Nanobody variants against a Sphingomonas TonB family protein

The nanobody covers a patch of beta strands and an adjoining loop on a TonB family protein from Sphingomonas. Aromatic and aliphatic side chains lie exposed there among polar and positively charged ones.

Target: MNPSIPSEVRKRGISGTAYLVCRVQRNKHLRNCSVLKETPAGSGFGAAALAASPKFRIYPPEVDGKPSDLAWVIVPIEYHFQE

Starting nanobody: QVQLVQSGGGLVQAGGSLRLSCAASVRGFIVAVLGWYRQAPGKQRELVADINLDGGTVYADSGKGRFTISRDNAKNTVYLQMNRLKPEDTAVYYCHALLWDGPLETAWGQGTQVTVSS

Backbone model:
């Protein structure tokens, strides 16, 4: 999924990555997301990824051999600005 | 190098309170989530509470309304305030960290016994 480029980043014409950590629910929705890292630092890609995260759907993994409600997953979002 | 050092715990009468602390000594990792699990004899380890970098919390039903988790990001320390303790809360309590340096990694504290007498 390619979330919208933040408007400040679009004005500067840069690419980057945001890494979120979220709990995944059995219905594949995410909750309790937070920004681990954005590259470049200060880019705003983390905030953009958080804003888009309600649209993400991820299959919940098994944790400790059991189906897990609220398992933690890393969600990497790449932003590619094109001329 | 990762080390989680727990403090607090002990014996308390039913209705009493305890505060658990866990200080994380980590280098090269983002401490994404800090939390507390517990394990009573003969039972599986279960989540008590956890807290993410932004302060978002999840509580297990067993302690909801009685337990409060908090974290001090400057000290990489997580706390569990346990109020109105019941004998059912008797267990070894483990600090848990979800760490990130590319992959996610987990770390556990040494465990501390909490015993609630009736």
């Amino acid at each position: 999924m390619n979330p919208s480029i933040p408007s400040e980043v679009r004005k500067r014409g840069i690419s980057g990555t945001a890494y979120l950590v979220c709990r995944v629910q059995r219905n594949k929705h995410l909750r309790n997301c937070s920004v681990l890292k954005e590259t470049p630092a200060g880019s705003g890609f983390g905030a953009a990824a958080l804003a888009a995260s309600p649209k993400f759907r991820i299959y919940p993994p098994e944790v400790d051999g059991k189906p897990s409600d609220l398992a933690w997953v890393i969600v990497p979002i790449e932003y590619h600005f094109q001329e | 190098q990762v080390q989680l050092v727990q403090s607090g715990g002990g014996l308390v009468q039913a209705g009493g309170s305890l505060r658990l602390s866990c200080a994380a000594s980590v280098r090269g990792f983002i401490v994404a989530v800090l939390g507390w699990y517990r394990q009573a004899p003969g039972k599986q380890r279960e989540l008590v509470a956890d807290i993410n970098l932004d302060g978002g919390t999840v509580y297990a039903d067993s302690g909801k309304g009685r337990f409060t988790i908090s974290r001090d990001n400057a000290k990489n320390t997580v706390y569990l305030q346990m109020n109105r303790l019941k004998p059912e809360d008797t267990a070894v309590y483990y600090c848990h960290a979800l760490l990130w340096d590319g992959p996610l990694e987990t770390a556990w504290g040494q465990g501390t016994q909490v015993t609630v007498s009736s």

Numbering runs sequentially along each chain, not by an antibody scheme. Initially, the binder's CDR1 loop meets target V21, L36 and W72, CDR2 meets R23, N32 and S34, and CDR3 covers Y19, L36, K37, W72 and I74. Every structure and binding outcome here comes from computation rather than experiment. All mutations are in the binder, and each variant is built on and compared with the best design so far.

V33M+T57I+L98M is expected to be a weaker binder than the start. Binder V33 and L98 originally rest against target W72, while T57 grazes target N32. The variant cannot be placed reliably, so crowding of W72 by the longer methionines is only a possibility.

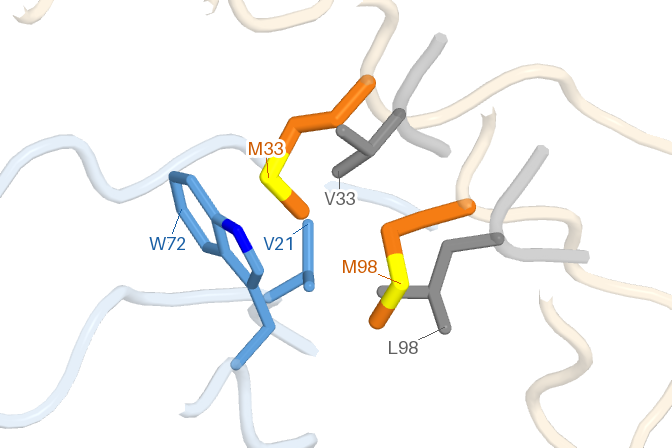
V33M and L98M near target V21 and W72, with old side chains gray, new ones orange and target residues blue. Here and below, any dashes link polar atoms that lie close in one sampled model; the description keeps to bonds found in a majority of the models.

D50K+N52D+L104W gives a far weaker predicted binder. Beforehand, binder D50 forms a salt bridge with target R23, N52 hydrogen bonds to the backbone of target N32, and L104 lies against target I74. The new geometry is uncertain, though lysine near arginine could add charge repulsion.

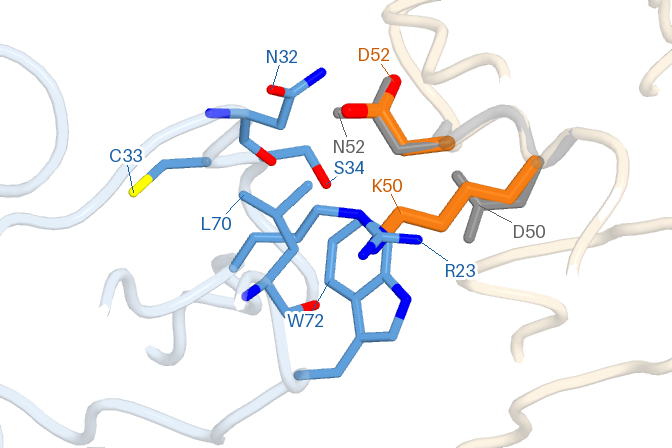
N52D and D50K, overlaid on the earlier design's pose, near target R23, N32 and S34.

With D50Q alone, a weaker binder is expected. Glutamine remains polar but lacks the charge that pairs with target R23. No dependable pose emerges, but the result suggests that aspartate's charge or shorter reach suits this site.

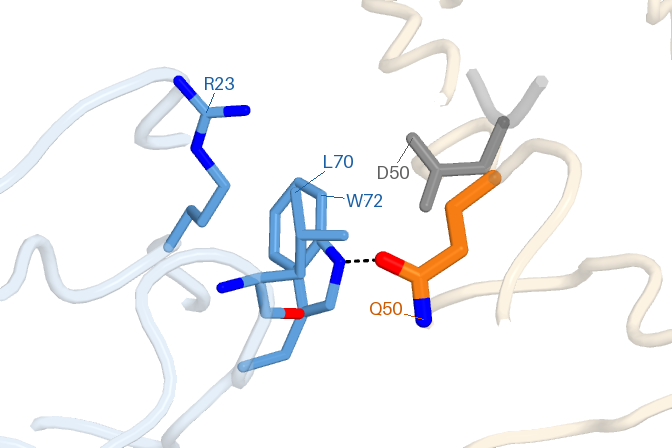
D50Q beside target R23, L70 and W72.

G56V is expected to bind about as well as the start and is not kept. Valine rests on target N32, which glycine only brushed, and binder D54 gains a hydrogen bond to target S34. The added contact brings no evident benefit.

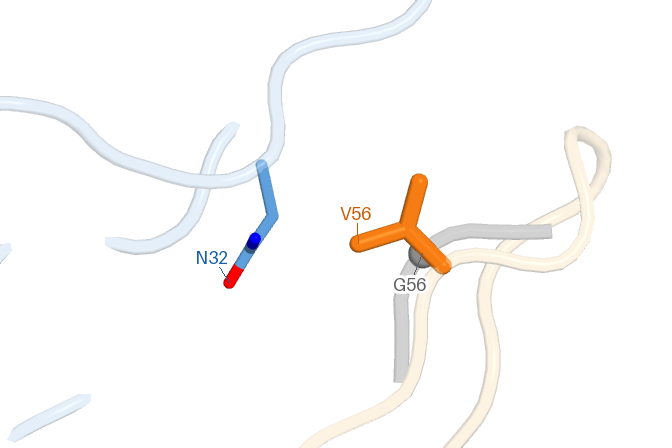
G56V beside target N32.

For I30L+W100Y+L104Y, the prediction is a weaker binder. In the start, binder I30 touches target L36, W100 spans target Y19, L36, K37 and I74, and L104 also meets I74. Tyrosine may cover this broad patch less well than tryptophan, but the variant's placement is too uncertain to tell.

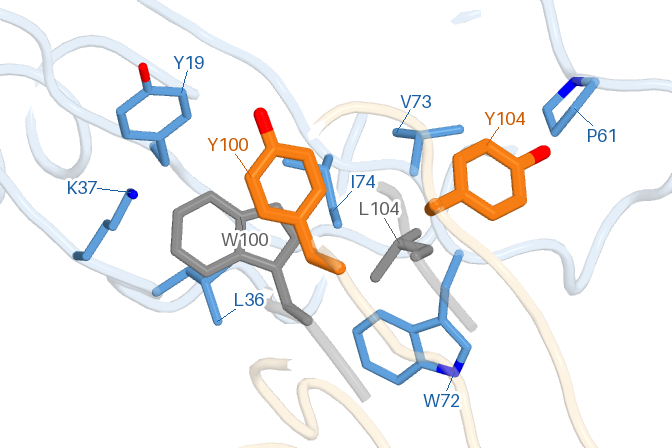
W100Y and L104Y near target Y19, L36, K37 and I74.

I30V+V33K+L98F is expected to be a far weaker binder, so the start still stands. The original side chains make hydrophobic contacts with target L36 and W72, and their replacements cannot be located with confidence. Burying lysine's charge beside W72 is one plausible cost.

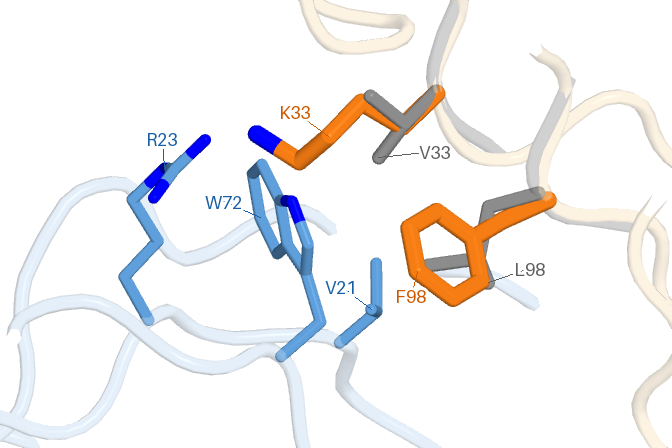
L98F and V33K, overlaid on the earlier design's pose, near target V21, R23 and W72.

F29Y+D54G+G56V is expected to be a stronger binder and becomes the best design so far. Binder position 29 makes no steady target contact as either residue. G54 gives up most of aspartate's contact with target S34, while V56 settles against target N32. Since G56V alone changed little, the gain appears to need at least one of the other mutations, perhaps because glycine lets CDR2 bend more easily.

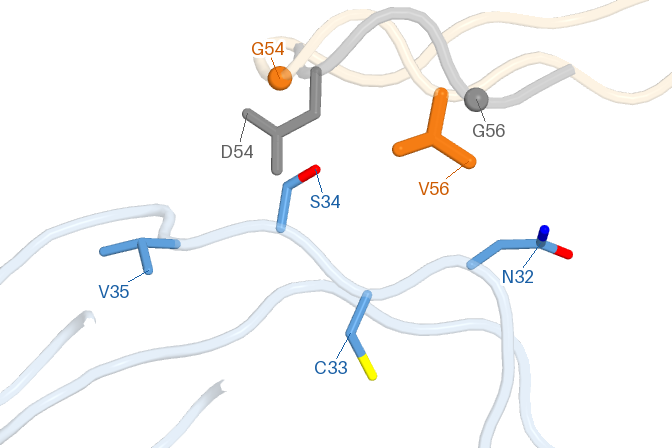
G56V and D54G along target N32, C33, S34 and V35.

Adding I30L+D101N+P103I yields a stronger predicted binder, and all three are carried forward. Leucine touches target L36 and K37, as isoleucine did in the preceding design, and binder positions 101 and 103 have no lasting target contact before or after. Binder D50 loses its salt bridge to target R23, and W100 loses contact with target K37. These contacts do not explain the improvement.

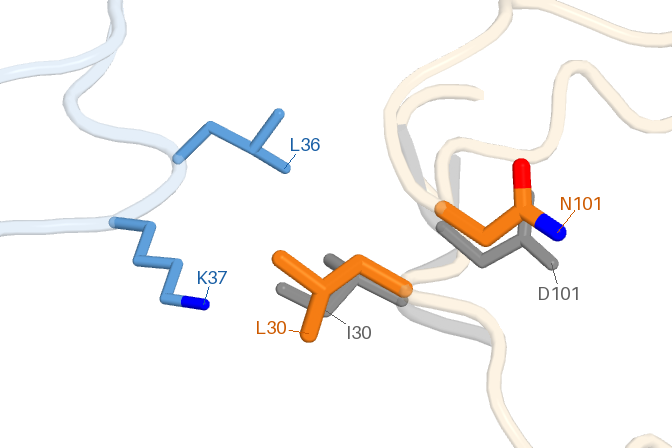
I30L and D101N, shown with target L36 and K37.

A far weaker binder is expected from N52V+W100M+L104K. Binder N52 had touched target V21 and W72 and hydrogen bonded to S34 and the N32 backbone; valine retains only the W72 contact. M100 reaches the same target residues as tryptophan, while K104 merely skims target V73 and I74. Lost hydrogen bonds and poorer hydrophobic cover of I74 probably both contribute.

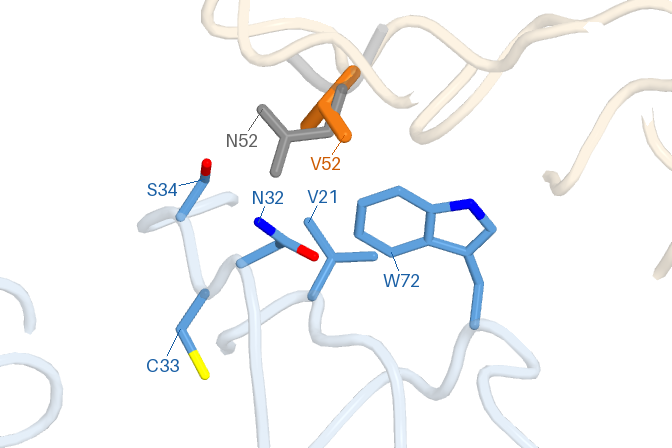
N52V among target V21, N32, S34 and W72.

N52H+V56N+W100M is predicted to bind far more weakly. It alters the hydrogen-bonding asparagine, the valine on target N32 and the tryptophan over target Y19, L36 and I74. With no trustworthy pose, their effects cannot be separated.

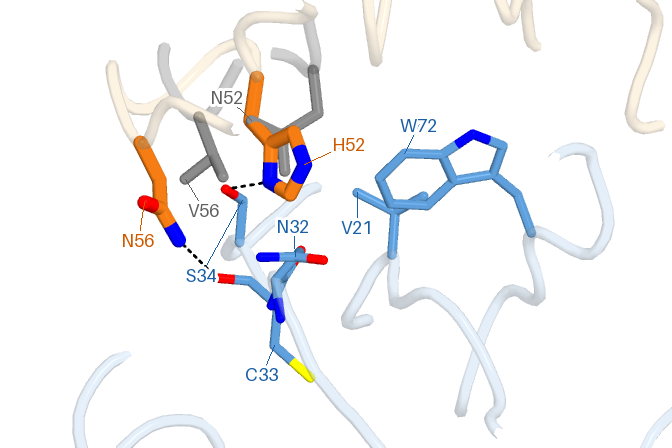
N52H and V56N near target N32, S34 and W72.

With L30Q+V33F+V58E, the expectation is a far weaker binder. Binder L30 had rested on target L36 and K37, V33 on target W72, and V58 on target R23 and W72. Glutamate could in principle pair with R23, but no reliable structure supports that. Making two hydrophobic contacts polar while enlarging a third may spoil the fit.

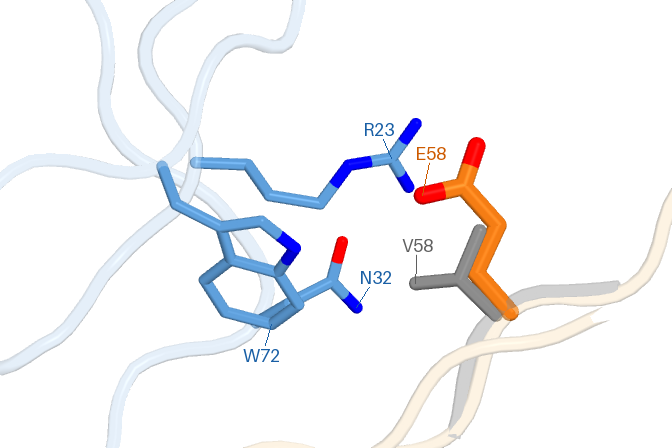
V58E, overlaid on the earlier design's pose, near target R23, N32 and W72.

L30I+G54D+V56G, which restores three starting residues, is expected to be a far weaker binder. I30 keeps target L36 but loses K37, D54 rests on target S34 again, and G56 leaves target N32. Binder D50 regains its salt bridge to target R23 but gives up the hydrogen bond and packing it has with target W72 in the best design so far. The salt bridge apparently cannot offset the other changes.

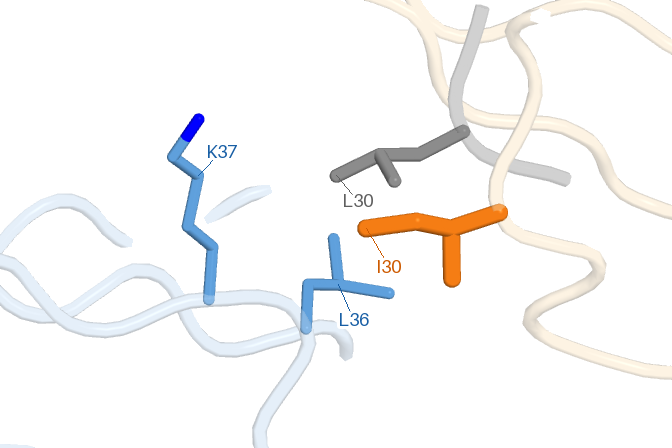
L30I beside target L36 and K37.

A32G+V33T+G54Q comes out as a far weaker predicted binder. Binder A32 had lightly touched target V21, L36 and I74, V33 had leaned on target W72, and G54 had grazed target S34. The new arrangement is unresolved. Threonine resembles valine in shape, but its hydroxyl may suit the W72 contact poorly.

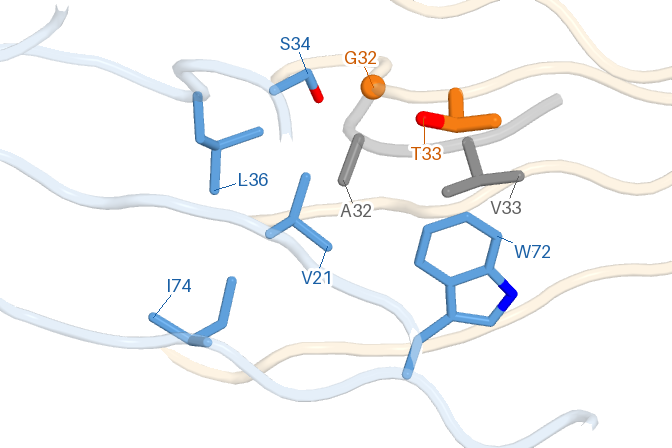
V33T and A32G near target V21, L36, W72 and I74.

L30Y+N52H+V56A is expected to make a far weaker binder. Tyrosine preserves the contacts with target L36 and K37. Histidine still hydrogen bonds to target S34 but loses V21 and the bond to the N32 backbone, and alanine no longer holds N32. Binder D50 switches from target W72 to R23, while V58 loses R23, suggesting a less favorable seating of CDR2.

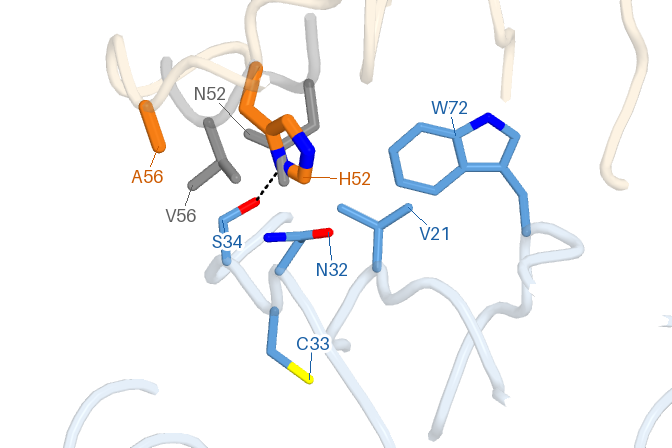
N52H and V56A near target V21, N32, S34 and W72.

For V33I+G54S+L104G, far weaker binding is predicted. Isoleucine adds target V21 to its W72 contact, and serine hydrogen bonds to target S34. However, glycine nearly abandons target I74, and binder N52 loses target V21. Uncovering I74, or giving up glycine's flexibility at binder position 54, may outweigh the new contacts.

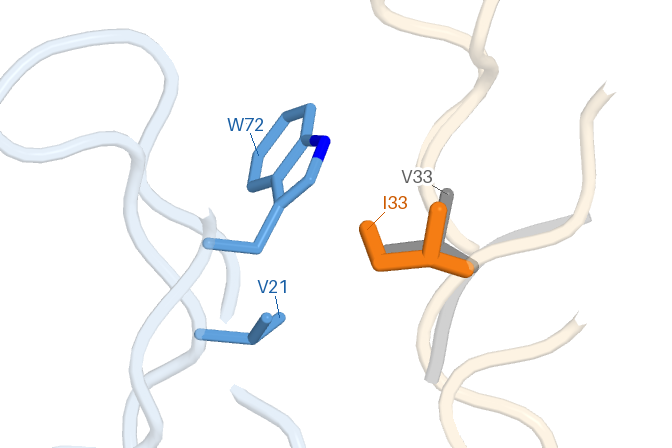
V33I beside target V21 and W72.

N52T alone is expected to be a stronger binder and is kept. Threonine loses the hydrogen bond to the target N32 backbone but retains the one to S34, and it nestles against V21, S34 and W72. Binder L53 now reaches target L36, and V56 reaches target S34. Threonine probably suits this partly polar site by combining compact packing with a hydroxyl. Valine lacks that hydroxyl and histidine is bulkier, though neither was tried alone.

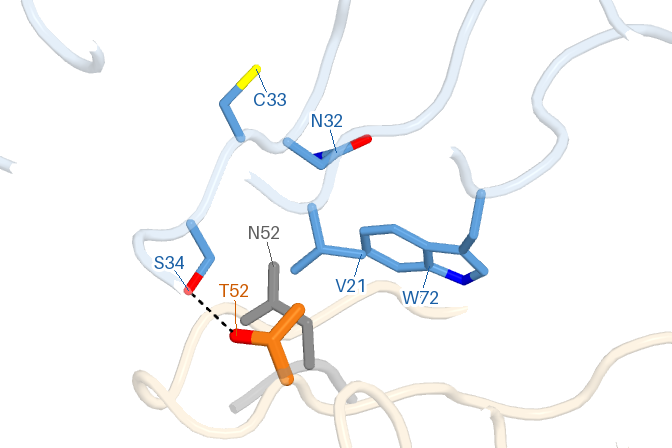
N52T among target V21, N32, S34 and W72.

The best design overall carries F29Y+I30L+N52T+D54G+G56V+D101N+P103I. It is expected to be a far stronger binder than the start, and its interface is modelled with confidence.

Final nanobody: QVQLVQSGGGLVQAGGSLRLSCAASVRGYLVAVLGWYRQAPGKQRELVADITLGGVTVYADSGKGRFTISRDNAKNTVYLQMNRLKPEDTAVYYCHALLWNGILETAWGQGTQVTVSS

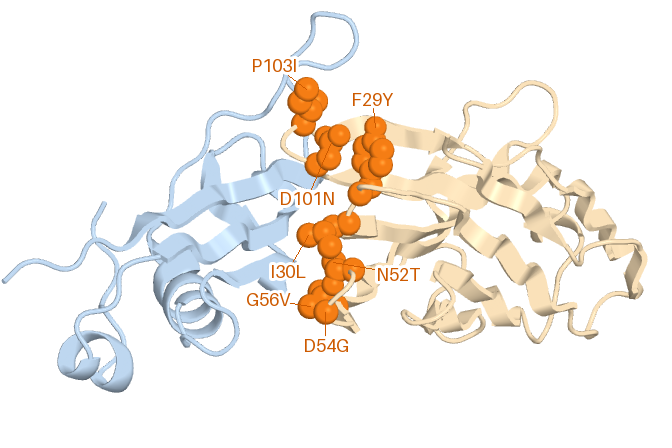
The final complex, with the target pale blue, the binder pale orange and side chains that differ from the start as orange spheres.

The predictions favor hydrophobic cover of this target's strands. Binder V33, V58 and L98 surround target W72, the broad ring of binder W100 spans target Y19, L36 and I74, and binder L104 also covers I74. Binder L30, A32 and L53 gather around target L36.

In CDR2, the best-supported preferences, each isolated by a single mutation, are threonine at 52, hydrogen bonding to target S34, and aspartate at 50, which ends up hydrogen bonding to target W72. Glycine at 54 and valine at 56 are favored as part of a combination. The predictions argue against charged residues at binder positions 33, 58 and 104, glutamine or lysine at 50, histidine or valine at 52, and smaller side chains at 100 or 104, although most of these cautions rest on mutations made together.